The target was a DUF305 domain-containing protein from Oricola cellulosilytica, possibly a single domain of it: MMSGMASMMTGGGNMDMMGGNAGGMEAMAGSMPRPKGDQGPSSMAFSAANADMHRAMDFVYSGDADVDFARAMIAHHEGAIAMAKIALEHGADPEILELAANVVSAQGQEVEFMKAWLAKNGQ

The starting design was a 63-residue minibinder with two helices: VRFSSREANRRVLRALERAYRSLRRFYDDNFGDDGEYDPDSAAEIRDLIAFFRRLIRRVRRRL

In silico complex, binder last:
């Protein structure tokens, strides 16, 4: 379970998806992202998906570009799929929804390909 | 999915159905007795298929 609320934005220059700044328990609450603007259901969902993707992509590269590409792109695609699902649940524009459906389907298959490739190559 | 018109709803439905069929083909092609993917991969694709099935039902109810 993600702890708490994200840090608050404190100025216009360096914006952080993880909102307000608070010490102690509020800092742990601040690990949950806060949208910079709207706080409705879709904005909260996009913020959470973005934070999850950021964490997943923050790994130590091995120096093997094939392995590192597959690992990074799995994390990237899982974030893109999460965001595309949010668009399909909350969006209204048929062009965007069509794009989002294509993202979920195509990138879902690519994730499974890369996972299988990693497994076959001892990862 | 939010919709503004019947034409928009039909366009979205077609896109959802294409995505669903693509995932169904991928599943059928890769998760049989001699497939190269493991059971966890199969479950992940089944979850995406279920996601599209739910959305397709929702959109069809609005048509």
């Amino acid at each position: 379970m993600m702890s708490g609320m994200a840090s608050m934005m404190t100025g216009g220059g360096n914006m952080d998806m993880m909102g307000g700044n608070a010490g102690g328990m509020e800092a742990m609450a601040g690990s949950m992202p806060r949208p910079k603007g709207d706080q409705g259901p879709s904005s909260m969902a996009f913020s959470a998906a973005n934070a999850d993707m950021h964490r997943a992509m923050d790994f130590v590269y091995s120096g093997d570009a094939d392995v590192d590409f597959a690992r990074a792109m799995i994390a990237h695609h899982e974030g893109a799929i999460a965001m595309a699902k949010i668009a399909l649940e909350h969006g209204a524009d048929p062009e965007i929804l069509e794009l989002a459906a294509n993202v979920v389907s195509a990138q879902g298959q690519e994730v499974e390909f890369m996972k299988a490739w990693l497994a076959k190559n001892g990862q | 999915v939010r919709f503004s018109s019947r034409e928009a709803n039909r366009r979205v439905l077609r896109a959802l159905e294409r995505a669903y069929r693509s995932l169904r083909r991928f599943y059928d092609d890769n998760f049989g007795d001699d497939g190269e993917y493991d059971p966890d991969s199969a479950a992940e694709i089944r979850d995406l298929i279920a996601f599209f099935r739910r959305l397709i039902r929702r959109v069809r109810r609005r048509l």

The site lay along the target's helices from Lys85 to His90 and from Pro94 to Lys120, plus the loop between them. It mixed nonpolar residues such as Leu88, Leu97 and Ala101 with polar and charged ones such as Glu98, Ser105 and Glu112. Every binding outcome here was computed from predicted structures, and nothing was measured. Each design was compared with the best so far, called the parent.

## Design 1

Phe26Thr replaced a ring in the binder's first helix that lay against target Gln109 and Glu112, while Glu36Lys changed a loop residue with no lasting contact. Per the model, binding moved sharply downward. Thr26 reached only Gln109, and binder Ser41 lost its hydrogen bond to Glu112. Threonine was probably too small to cover this patch, though the loop's charge reversal may also have mattered.

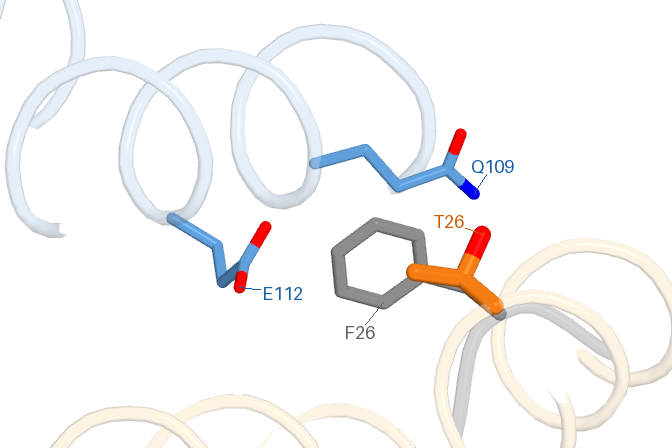
Phe26Thr near Gln109 and Glu112, with the old side chain gray, the new one orange and target residues blue. Throughout, dashed lines are the polar contacts of just the one model drawn; the description keeps to bonds found in a majority of the models.

## Design 2

Phe26Asn came with Glu44Trp in the second helix, where the glutamate had formed a salt bridge with target Lys115 despite sitting against the like-charged Glu112. The binder was now predicted to bind less readily. Asn26 missed Glu112, while Trp44 gave up the bridge and spread across target Glu78, Ile81, Gly108, Val111 and Glu112. That added surface apparently did not cover the losses.

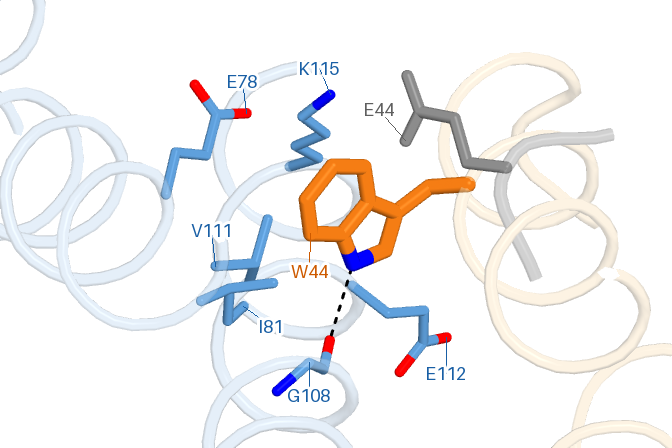
Glu44Trp with target Glu78, Ile81, Val111, Glu112 and Lys115.

## Design 3

Arg2Phe changed a tail residue that had no regular partner, and Leu23Phe changed a first-helix residue resting on target Ser105. With these replacements, predicted binding weakened greatly. The model could not place the binder reliably, leaving no contacts to interpret. A rigid ring may have fitted poorly against the target helix.

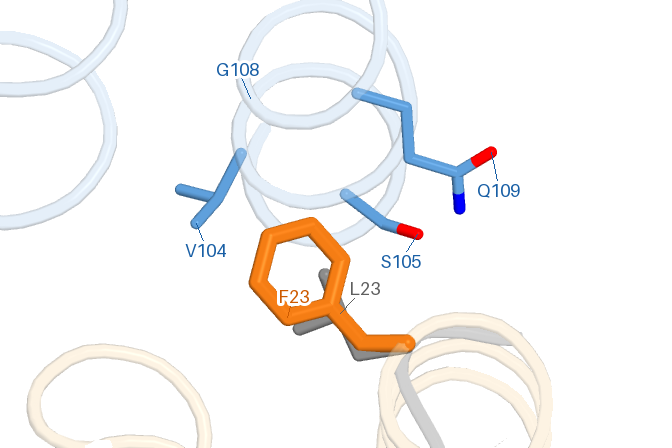
Leu23Phe beside target Val104, Ser105, Gly108 and Gln109.

## Design 4

Ala8Asp altered a first-helix contact with target Pro94, and Ile45Val trimmed a second-helix contact with Glu112. Carrying both, the binder formed a stronger predicted interaction than the parent did. Each new residue kept the same partner, so the contacts did not explain the gain. This design became the parent.

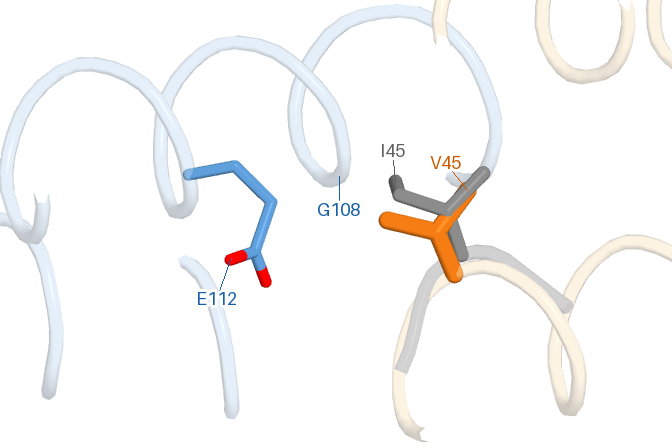
Ile45Val near target Gly108 and Glu112.

## Design 5

The replacements were Asp8Glu, next to target Pro94; Arg11Trp, at a first-helix salt bridge with Glu98; and Val45Glu, against Glu112. Modelled binding fell far below the parent's. Glu8 stayed on Pro94, and Trp11 lay over Pro94 and Glu95 with a hydrogen bond to Glu98. Glu45 brought another negative charge up to Glu112. Losing an attraction and adding a repulsion probably both hurt on this acidic surface.

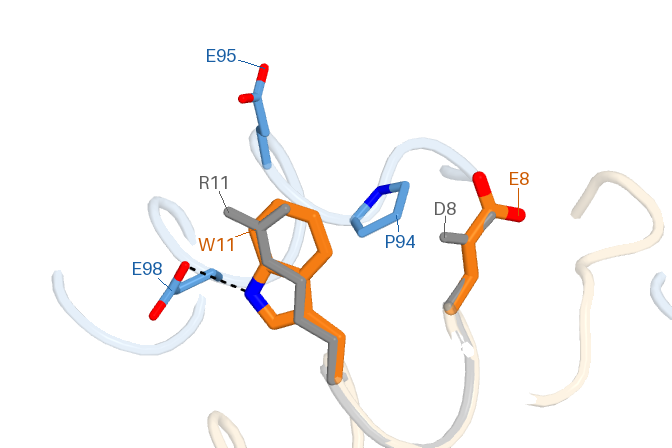
Arg11Trp and Asp8Glu near target Pro94, Glu95 and Glu98, with the old binder laid onto the new pose.

## Design 6

Glu44Val removed the bridge to target Lys115, Val45Ile restored the original residue beside Glu112, and Phe52Glu replaced a second-helix ring covering Ala101 and Val104. The binder was now expected to bind much less readily, and no dependable arrangement of the complex emerged. Forcing a charge onto that nonpolar patch was a likely cause, though it was not tested alone.

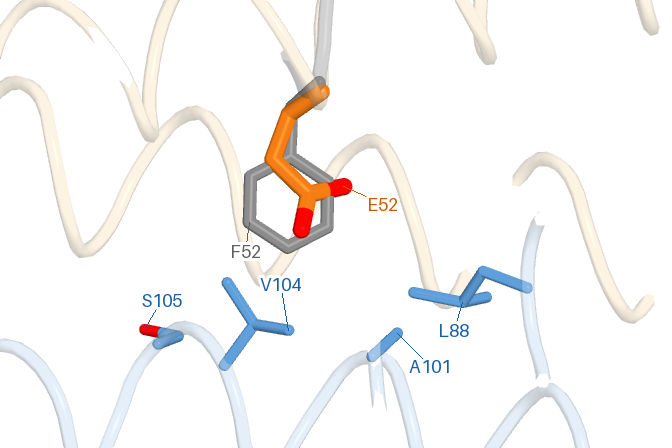
Phe52Glu facing target Leu88, Ala101, Val104 and Ser105.

## Design 7

Arg11Tyr changed the partner of target Glu98, and Arg58Tyr a second-helix residue grazing Glu89. Ala19Thr enlarged a first-helix residue that sat on Ala101 and hydrogen-bonded through its backbone to Ser105. With this set, predicted binding weakened severely. Tyr11 hydrogen-bonded to Glu98, Tyr58 found no partner, and Thr19 touched Ala101 and Ser105 without the backbone bond. Lost positive charge and crowding at position 19 were both plausible causes.

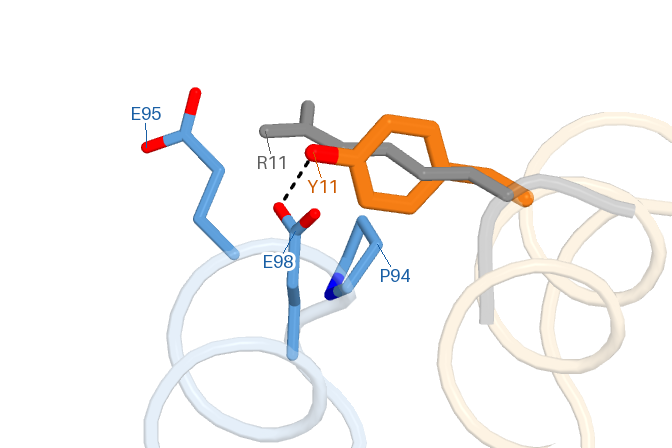
Arg11Tyr with target Pro94, Glu95 and Glu98.

## Design 8

Along the first helix, Asp8Leu changed the contact with target Pro94, Val12Phe the one with Pro94 and Leu97, and Leu23Gln the one with Ser105. The resulting interaction was modelled as far weaker than the parent's. Leu8 added Glu95, Phe12 reached Leu88, Leu97 and Glu98, and Gln23 hydrogen-bonded to Ser105. However, binder Ala19 lost its hold on both Ala101 and Ser105, suggesting that the added bulk had propped the helix away from the target.

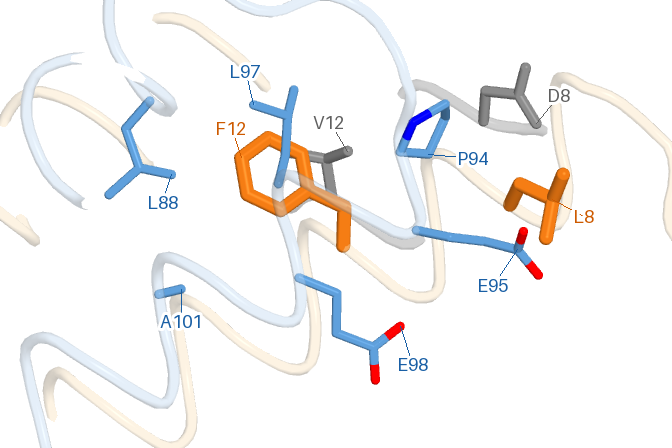
Val12Phe and Asp8Leu around target Leu88, Pro94, Glu95, Leu97 and Glu98.

## Design 9

Val1Met in the tail joined Asn9Ala and Phe31Met in the first helix. None of the old residues had a lasting target contact. Per the model, binding moved upward. Met1 settled against target Leu97 and formed a hydrogen bond between its backbone and that of Glu89, while Ala9 and Met31 stayed off the target. An anchored tail was a plausible reason, although the others could have helped indirectly. All three were carried into the new parent.

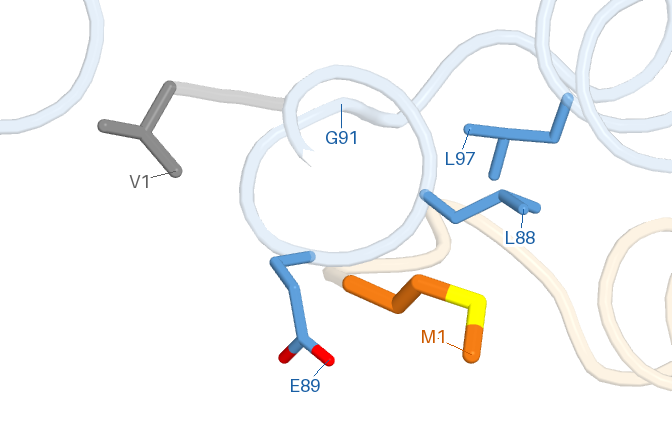
Val1Met near target Leu88, Glu89, Gly91 and Leu97, with the old binder laid onto the new pose.

## Design 10

Ala19Met lengthened the small residue facing target Ala101 and Ser105, and Phe51Lys replaced a second-helix ring lying on Lys85 and Leu88. The binder was now predicted to bind far less readily, and its placement became uncertain. Methionine may have lacked room, while lysine would have brought a like charge toward Lys85 and covered Leu88 poorly.

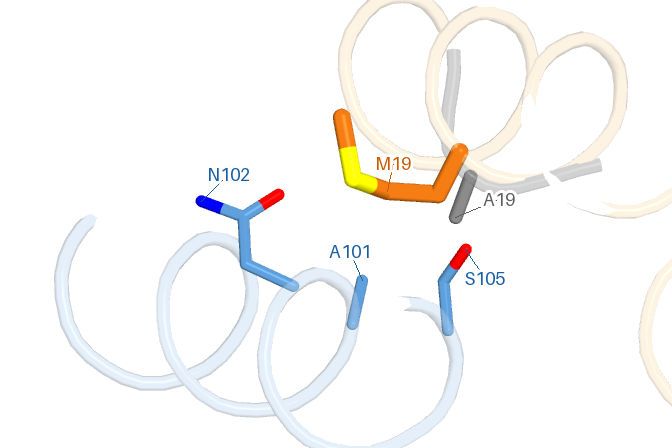
Ala19Met near target Ala101, Asn102 and Ser105, with the variant laid onto the earlier design's pose.

## Design 11

Arg2Pro changed a tail residue whose backbone now hydrogen-bonded to target Gly91. Phe51Leu and Leu55Gly shrank second-helix residues that both touched Leu88. With these replacements, computed binding weakened greatly. The binder shifted toward the target's N-terminal methionines, Leu51 and Gly55 both left Leu88, and the tail's backbone bonds disappeared. Uncovering Leu88 probably contributed, as could proline's missing amide hydrogen and glycine's tendency to loosen a helix.

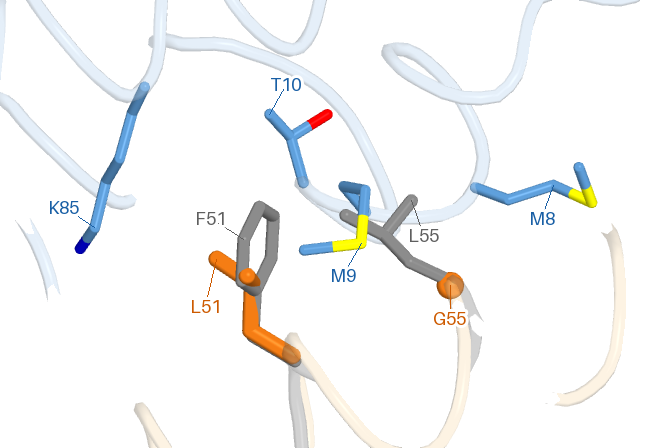
Phe51Leu and Leu55Gly with target Met8, Met9, Thr10 and Lys85, the old binder laid onto the new pose.

## Design 12

In the tail, Phe3Leu replaced a contact with target Leu97 and Ser4Lys changed a residue with no partner. Glu44Asp shortened the acid lying against Glu112 and paired with Lys115. Carrying these, the binder made a stronger modelled interaction than the parent. Leu3 only brushed Ala92 and Leu97, Lys4 remained free, and Asp44 kept the same partners, so the contacts offered no clear reason. This design became the parent.

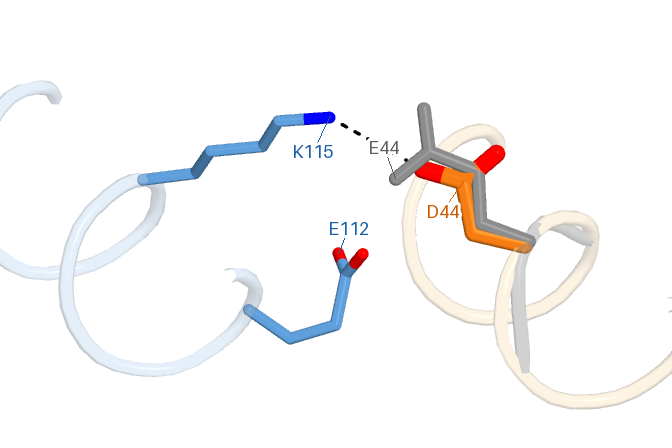
Glu44Asp with target Glu112 and Lys115, the old binder laid onto the new pose.

## Design 13

Leu23Pro changed the residue on target Ser105, and Asp44Asn neutralized the partner of Lys115. Predicted binding moved steeply downward, and the model settled on no trustworthy complex. A proline within the first helix probably distorted it, which left the cost of losing the salt bridge unknown.

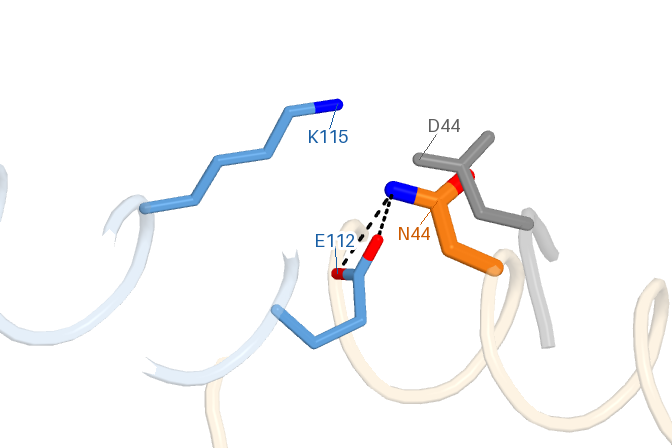
Asp44Asn beside target Glu112 and Lys115.

## Design 14

Asp8Trp enlarged the residue on target Pro94, Arg11Leu removed salt bridges with Glu95 and Glu98, and Glu36Leu removed one that this parent made with Lys120. The binder was now expected to bind less readily. Trp8 spread over Ala92, Asp93 and Pro94, Leu11 kept only Pro94, and Leu36 touched nothing consistently. The extra packing seemingly could not replace the charge pairs.

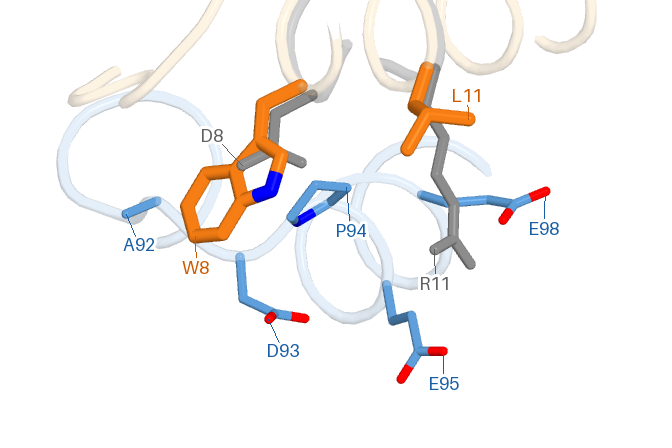
Arg11Leu and Asp8Trp near target Ala92, Asp93, Pro94, Glu95 and Glu98.

## Design 15

Ser22Gln lengthened a first-helix residue hydrogen-bonded to target Gln109, and Phe26Asn again replaced the ring on Gln109 and Glu112. With this pair, modelled binding weakened markedly. Gln22 bonded to Ser105 instead, and Asn26 reached only Gln109. Binder Ser41 lost its bond to Glu112, and Tyr37 came off Ala116. As in Design 1, this suggested that the ring helped seat that end of the binder.

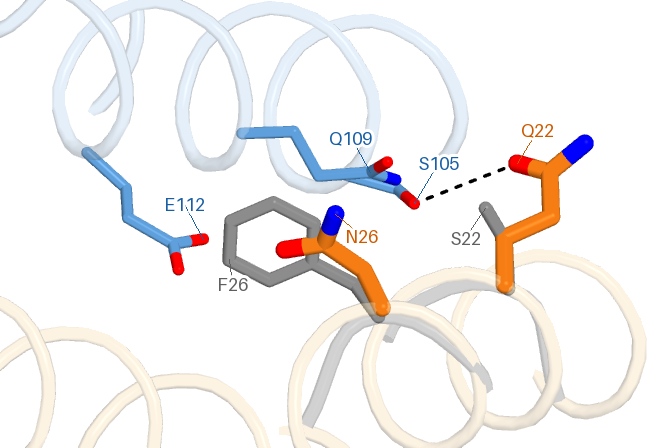
Phe26Asn and Ser22Gln with target Ser105, Gln109 and Glu112.

## Design 16

Leu16Trp enlarged a first-helix residue that skimmed target Leu88 and Ala101, and Leu23Ile reshaped the contact with Ser105. Leu48Met changed a second-helix residue lightly touching Lys85, Val104 and Gly108. The binder's predicted interaction was much weaker than the parent's. Trp16 pressed against Leu88, Leu97 and Ala101, Ile23 moved to Gln109, and Met48 rested on Gly108. Binder Met1 lost Leu88, so the indole may have displaced useful packing.

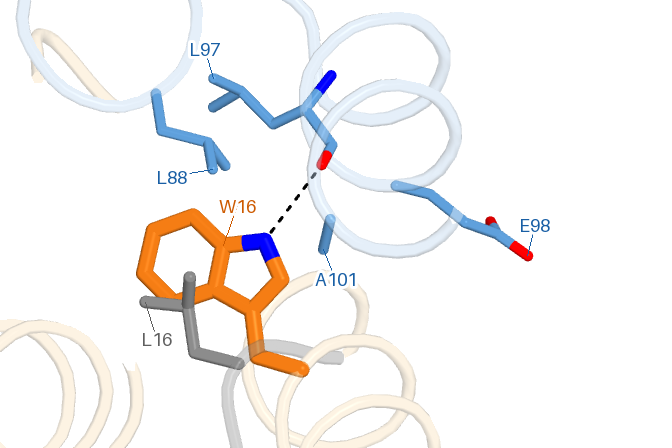
Leu16Trp among target Leu88, Leu97, Glu98 and Ala101.

## Design 17

Arg18Tyr removed a first-helix salt bridge with target Glu98, Phe51Tyr added a hydroxyl to the ring on Lys85 and Leu88, and Arg53Tyr changed a second-helix residue with no partner. Per the model, binding moved neither appreciably up nor down, and the parent was kept. Tyr51 preserved the ring's contacts, Tyr18 merely grazed Asn102, and Tyr53 stayed clear. The Arg18 bridge seemed dispensable, perhaps because binder Arg11 also paired with Glu98.

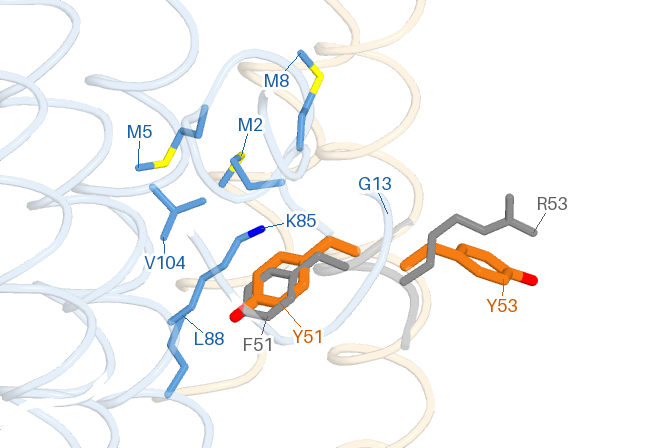
Phe51Tyr and Arg53Tyr with target residues including Met5, Met8, Lys85, Leu88 and Val104.

## What the predictions favored

The best overall was Design 12, predicted to bind far better than the start: MRLKSREDARRVLRALERAYRSLRRFYDDNMGDDGEYDPDSAADVRDLIAFFRRLIRRVRRRL

It carried Val1Met, Phe3Leu, Ser4Lys, Ala8Asp, Asn9Ala, Phe31Met, Glu44Asp and Ile45Val.

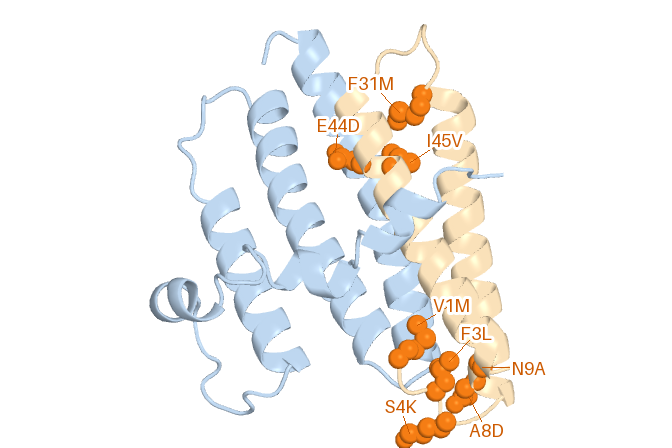
The final complex, with the target pale blue, the binder pale orange and side chains that differ from the start as orange spheres.

Because replacements always came in groups, the preferences at single positions remained inferences. The predictions favored nonpolar cover for target Leu88, Leu97, Ala101 and Val104, supplied by binder Met1, Val12, Phe52, Leu55 and an aromatic ring at position 51. Along the target helix, they favored a small Ala19 against Ala101, Leu23 on Ser105, Ser22 bonded to Gln109, and Phe26 spanning Gln109 and Glu112.

Among charges, they favored binder Arg11 facing target Glu95 and Glu98, and an acid at position 44 facing Lys115. The best design also held its tail backbone against target Glu89 and Gly91, and its Tyr37 against Glu112, Phe113 and Ala116.

The changes to avoid, according to the predictions, were extra bulk at binder positions 12, 16 and 19, small polar residues at 26, charges at 45, 51 or 52, and proline or glycine at helical contact positions. New contacts from large side chains repeatedly accompanied weaker predicted binding when existing packing or charge pairs were lost along the way.